The helical face of the ribosome hibernation promoting factor from Candidatus Accumulibacter poses a mixed chemical problem. A phenylalanine and a histidine sit among arginines and acidic side chains, so a binder has to accommodate aromatic rings and both signs of charge within one small patch.

Target sequence: MQIFIQTQGFDLSPGLREHVERRIHFALDRASESVRKVSVRLSDVNGPRGGEDKRCRIQLGLPGAADVLIDATELDLYVAIDRAADRAGRTLARQLARQREYRHERPHGADTHAATLGDAAA

Starting nanobody: EVQLVESGGGLVQPGGSLTLSCAASGFTFSSYRMAWYRQAPGKKRELVAGIFRGGFTFYMDSVKGRFTISRDNAKNSVYLQMNSLRAEDTAVYYCARLGPIAKSFDEVVHWGQGTLVTVSS

This is the structural model for those sequences.
Amino acid sequence: MQIFIQTQGFDLSPGLREHVERRIHFALDRASESVRKVSVRLSDVNGPRGGEDKRCRIQLGLPGAADVLIDATELDLYVAIDRAADRAGRTLARQLARQREYRHERPHGADTHAATLGDAAA
Amino acid sequence: EVQLVESGGGLVQPGGSLTLSCAASGFTFSSYRMAWYRQAPGKKRELVAGIFRGGFTFYMDSVKGRFTISRDNAKNSVYLQMNSLRAEDTAVYYCARLGPIAKSFDEVVHWGQGTLVTVSS
Repeated sequence: MQIFIQTQGFDLSPGLREHVERRIHFALDRASESVRKVSVRLSDVNGPRGGEDKRCRIQLGLPGAADVLIDATELDLYVAIDRAADRAGRTLARQLARQREYRHERPHGADTHAATLGDAAA
Repeated sequence: EVQLVESGGGLVQPGGSLTLSCAASGFTFSSYRMAWYRQAPGKKRELVAGIFRGGFTFYMDSVKGRFTISRDNAKNSVYLQMNSLRAEDTAVYYCARLGPIAKSFDEVVHWGQGTLVTVSS
């Protein structure tokens, strides 16, 4: 799993890079074998006008599946990163649970209830 | 039962090297994030280094470039290679397992017994 970080409108400090990498790994490392590439784009959409929209966009490259795109906008950039990373982790877990369910598809009436409760991967 | 057993501690001169090992049992080792902590006399236990399931590593600033954390999932083991040791590295070193949904290294759910490292002339 490779992480690429881009910023728009400000510098990518060593401290900011480390925060992003740590948050991404905490969110995704349980499924890191299922994620080829993580692209993180950080921006300040309002600029010098005292903008309150700090944006974190996360794009997950999944082998053999469509990319997952997560977008969070917050007053604080670190909050935007944290929320986007958490959502990316939950969305990835649901995507992988659907892939498992599809591959293990069985006639109706078998194990369907267990599959619907299993999207909260820990 | 979950067990974390550290070894490799001892007395070493400043500038020397040690390798600490942590043998894990009682859980699916490859599924968990692991860390090394240390506690010097009279001080709080503090993070030294962490390692994620996929092998990504994190270090506190005072050990970057000198210490290397690694894991061997086939041997259920975590290692800490310590080089260029200093007197301030003297502490009891603990292997730690993080909780499965941890958001930080502070979320330790199991501790090893510790192994003493003494750096002295």

The structures here were modeled, and every binding effect is a prediction drawn from them rather than a measurement. Residues are numbered sequentially along each chain, without an antibody numbering scheme.

At the start, the nanobody used all three binding loops: Arg33 in CDR1, Phe52 in CDR2, and Leu98 and Phe105 in CDR3 met the target's Phe26. Each mutant was compared with the baseline, meaning the best design up to that point.

## F56W

The CDR2 replacement F56W was predicted to boost binding. Phe56 had rested against the target's Glu21 and His25, whereas tryptophan lay against Arg22 and His25, perhaps offering both a broader aromatic face. Elsewhere, binder Gly54 gained a backbone hydrogen bond to target Asp29, which lost its salt bridge with binder Arg33. This mutant became the baseline.

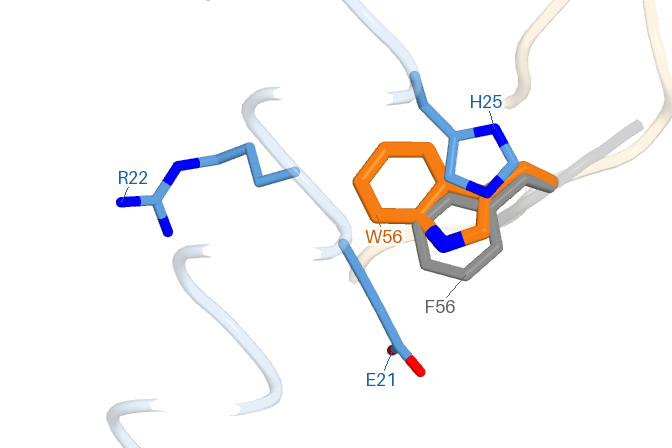
F56W beside target Glu21, Arg22 and His25, with the old side chain gray, the new one orange and target residues blue. Dashes in these pictures mark polar contacts in a single prediction; some don't hold up in repeat predictions, and the text doesn't count them.

## F52N and L98Y

With F52N and L98Y together, predicted binding was far weaker. Phe52 had covered the target's His25, Phe26 and Asp29, with Leu98 also against Phe26. The mutant could not be placed reliably on the target, and this pairing alone could not assign the blame.

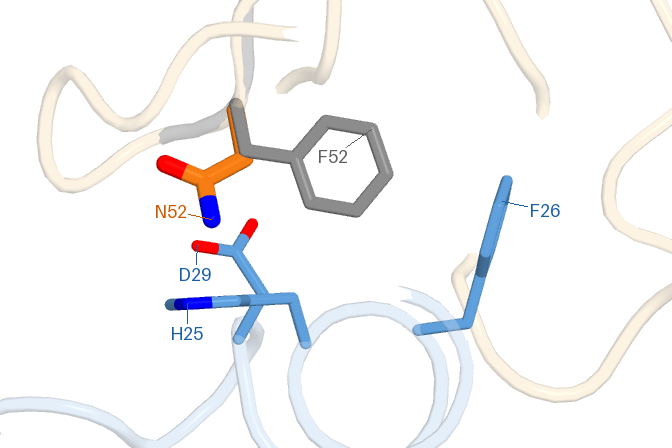
F52N laid onto the earlier design's pose, with target His25, Phe26 and Asp29.

## I101E and V109D

Two acidic CDR3 replacements, I101E and V109D, were predicted to be helpful. Ile101 had only grazed the target's Arg30, while glutamate formed a salt bridge with it. Position 109 had no consistent target contact before or after. The charge pair is a plausible explanation, though neither replacement was tested alone. Both were carried forward.

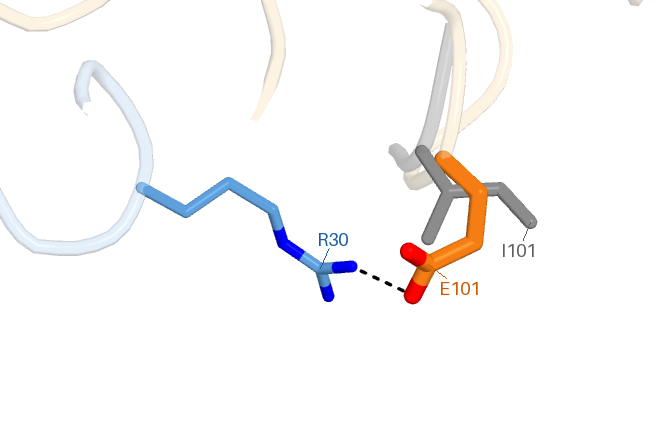
I101E beside target Arg30.

## L98I and S104G

Combining L98I and S104G in CDR3 was predicted to diminish binding. Isoleucine only brushed the target's Phe26, where leucine had packed, and position 104 remained a marginal contact. Among other shifts, target Asp29 lost its bond to binder Gly54 but regained its salt bridge with binder Arg33. Altered branching or a looser glycine-containing loop could be responsible, and neither was kept.

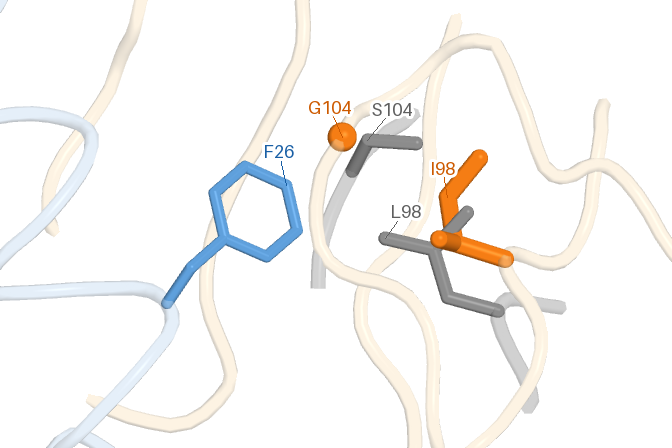
L98I and S104G with target Phe26.

## S104I

Predicted binding was also weaker with S104I. Serine had skimmed the target's Phe26, and the bulkier isoleucine merely skimmed both Phe26 and Arg23, while binder Trp56 added contact with target Glu21. These contacts do not explain the loss. Serine stayed.

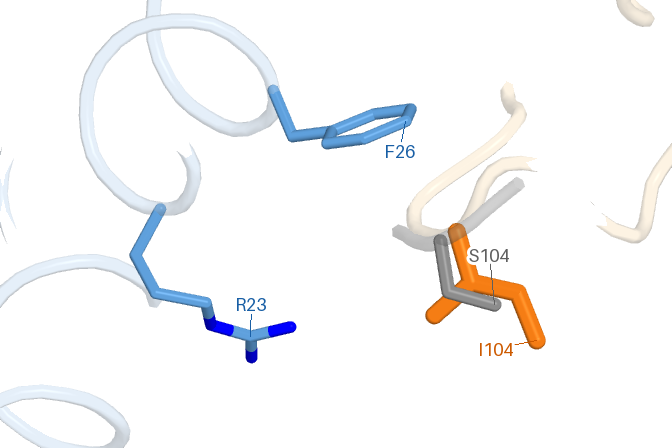
S104I near target Arg23 and Phe26.

## F52L

On its own, F52L was predicted to be harmful. Leucine reached the same target residues as phenylalanine: His25, Phe26 and Asp29. Since the partners were unchanged, the difference may lie in the fit, with a flat ring suiting two neighboring rings better than a branched aliphatic chain.

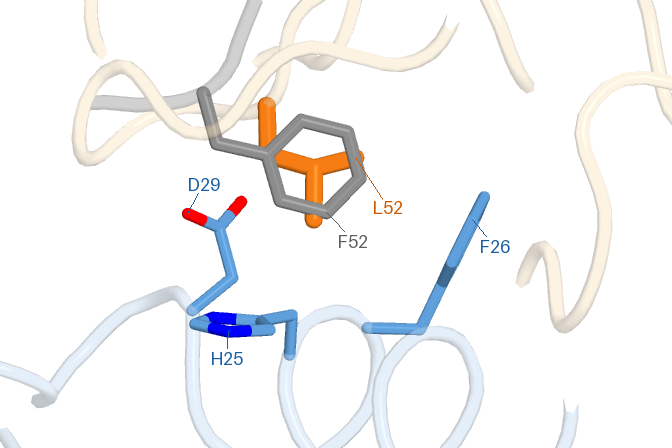
F52L with target His25, Phe26 and Asp29.

## L98Y

Tested singly, L98Y was predicted to diminish binding sharply. Tyrosine still lay against the target's Phe26, so no lost contact accounts for the drop, but its size or its hydroxyl may have suited the space poorly. This replacement might therefore have been enough to undermine the earlier pairing with F52N.

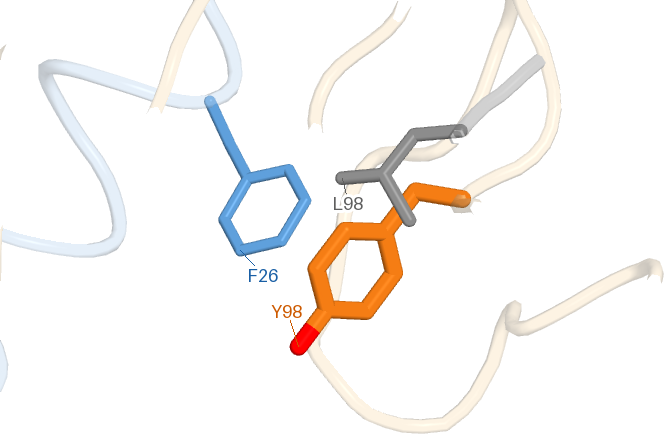
L98Y beside target Phe26.

## F58V and K103L

The mutant carrying F58V in CDR2 and K103L in CDR3 had much weaker predicted binding. Phe58 had leaned on the target's Glu18 and Arg22, whereas the shorter valine scarcely reached Arg22. Leu103 removed a positive charge near target Arg90 and made a backbone hydrogen bond to target Arg23. Lost aromatic packing is a reasonable suspect, but the two effects were not separated.

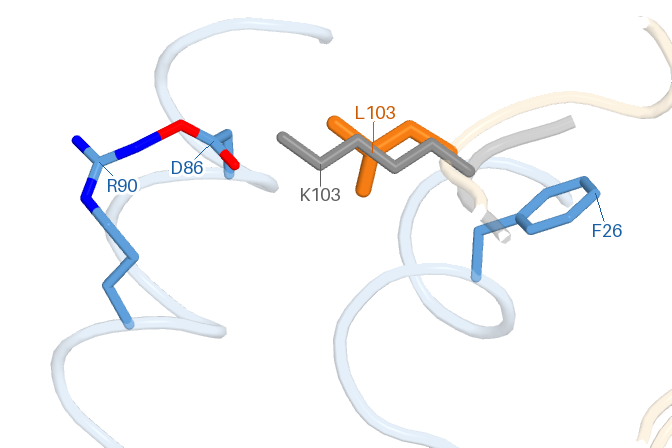
K103L with target Phe26, Asp86 and Arg90.

## R53I and P100D

Together, R53I in CDR2 and P100D in CDR3 were predicted to boost binding. Ile53 gave up arginine's hydrogen bonds to the target backbone, but kept its own backbone bond to target Asp29 and the packing against Asp29 and Arg30. Pro100 had hardly met that arginine, while Asp100 bonded to it through the backbone, as did binder Ser31. Binder Glu101 lost its salt bridge there.

Less positive charge around the target's Arg30 may have helped, although the credit belongs to the pair. Both joined the baseline.

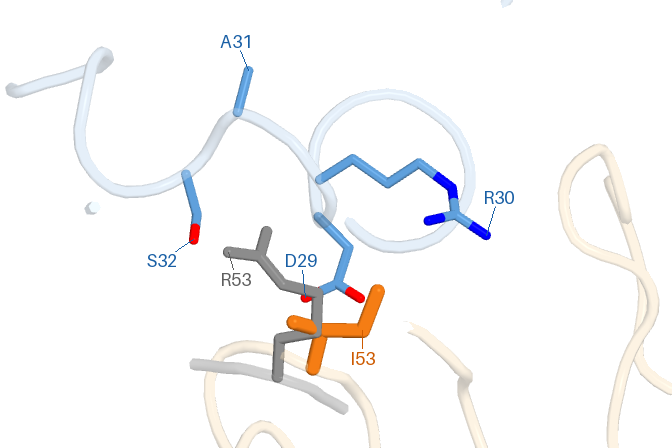
R53I with target Asp29, Arg30, Ala31 and Ser32.

## F52R and D100Y

Pairing F52R with D100Y was predicted to be very harmful. The baseline had Phe52 against the target's His25, Phe26 and Asp29, and Asp100 bonded to target Arg30. No dependable arrangement emerged for the mutant. Putting a charge in place of the Phe52 ring may have been costly, but tyrosine could also have contributed.

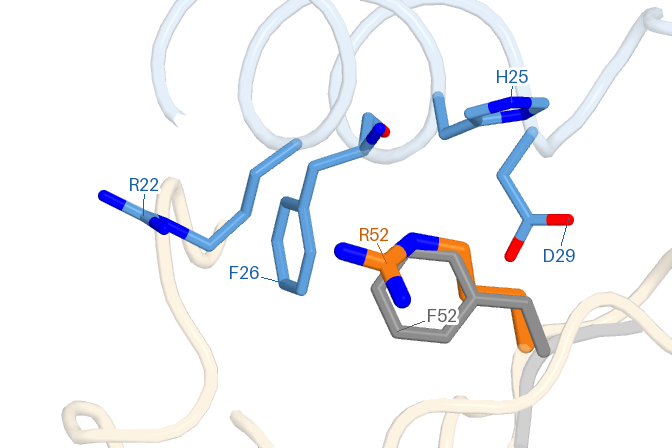
F52R with target Arg22, His25, Phe26 and Asp29.

## R33A

Trimming a CDR1 side chain with R33A left predicted binding far weaker. Arg33 had hydrogen-bonded to the backbone of target Phe26 and rested against Asp29, and the alanine mutant had no trustworthy docking position. Those interactions apparently outweighed any repulsion from the target's nearby Arg30.

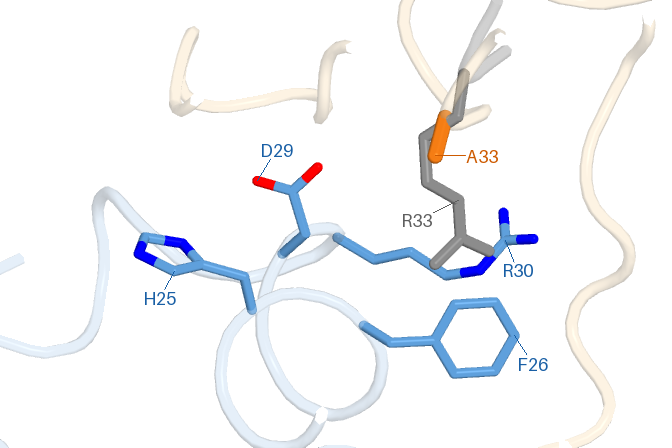
R33A with target His25, Phe26, Asp29 and Arg30.

## S31W and D100R

S31W in CDR1 plus D100R in CDR3 was predicted to be harmless, leaving binding about the same. Both positions lost their backbone bonds to the target's Arg30. Trp31 found no lasting partner, while Arg100 lay against Arg30 despite their like charges. Binder Glu101 recovered its salt bridge to that residue, possibly offsetting the losses. The baseline was unchanged.

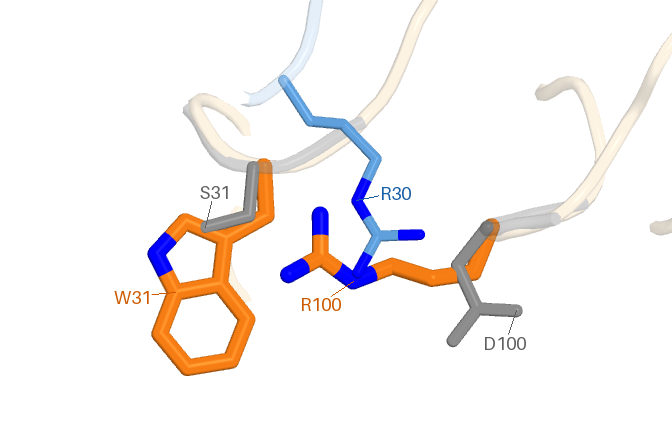
D100R and S31W with target Arg30.

## I53G and F105Y

Predicted binding became much weaker with I53G in CDR2 and F105Y in CDR3. Ile53 had covered the target's Asp29 and Arg30, and Phe105 its Arg22 and Phe26. The mutant's placement was too uncertain to read new contacts. Glycine removes packing surface and tyrosine adds a hydroxyl that needs a partner, so either could have hurt.

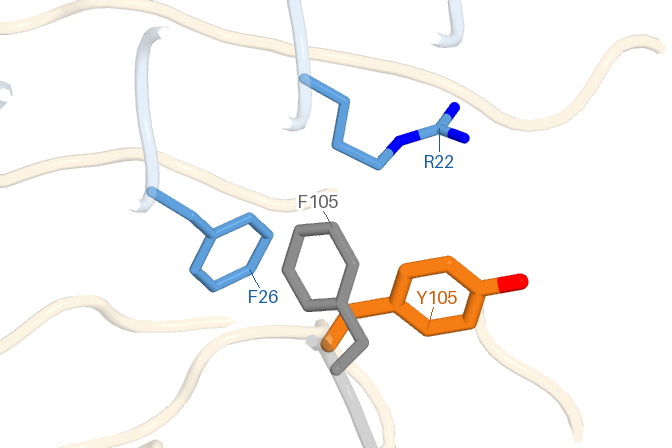
F105Y near target Arg22 and Phe26.

## L98K

The single replacement L98K was predicted to be severely harmful. Leucine had sat against the target's Phe26, and lysine yielded no convincing complex. A charge is probably unwelcome there, and the isoleucine and tyrosine mutants suggest that shape matters too.

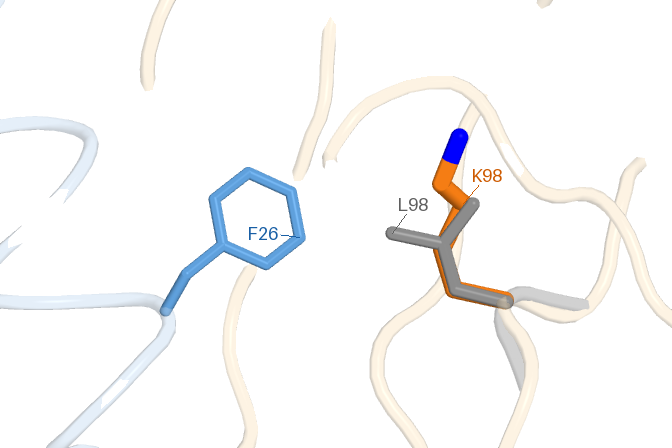
L98K laid onto the earlier design's pose, with target Phe26.

## K103F

In CDR3, K103F was predicted to diminish binding. Phenylalanine kept the backbone hydrogen bond to the target's Arg23 and picked up contact with Ala27, but lost lysine's packing and salt bridge with target Asp86. That pairing seems to have been worth having even with target Arg90 close by, and Lys103 stayed.

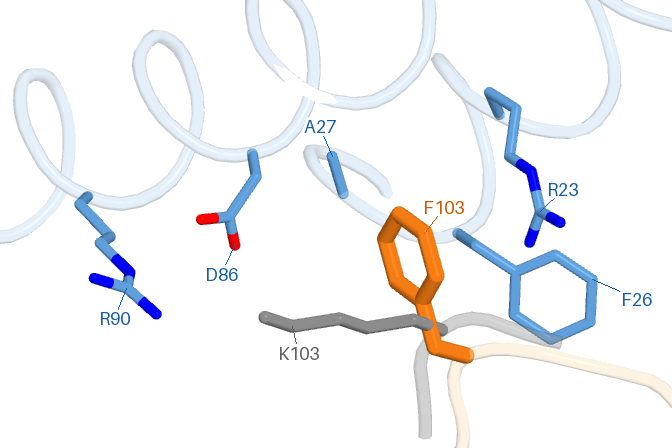
K103F with target Arg23, Phe26, Ala27, Asp86 and Arg90.

## The resulting design

The best design in the series carried F56W, I101E, V109D, R53I and P100D. Its predicted binding was far stronger than that of the starting nanobody, with moderate confidence in the modeled interface.

Final sequence: EVQLVESGGGLVQPGGSLTLSCAASGFTFSSYRMAWYRQAPGKKRELVAGIFIGGWTFYMDSVKGRFTISRDNAKNSVYLQMNSLRAEDTAVYYCARLGDEAKSFDEVDHWGQGTLVTVSS

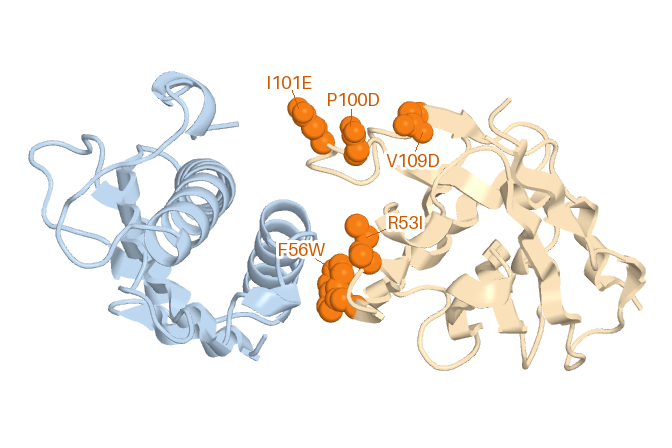
The whole final complex, with the target pale blue, the binder pale orange and side chains that differ from the start as orange spheres.

## What this target wants

The predictions favor a nonpolar cluster around the target's Phe26: phenylalanine at binder position 52, leucine at 98 and, on less direct evidence, phenylalanine at 105. Along the same helix, they favor tryptophan at binder position 56 against target Arg22 and His25, and probably a ring at 58. Two positive binder residues belong beside this cluster, Arg33 to bond with the target backbone and Lys103 to pair with target Asp86.

Near the target's Arg30, the favored binder combination is Ile53 with acidic residues at 100 and 101, although these arrived in paired replacements and position 100 also tolerated arginine alongside Trp31. The predictions argue against removing the binder's ring at 52, putting tyrosine or lysine at 98, trimming Arg33, or placing bulky hydrophobic side chains at 103 or 104.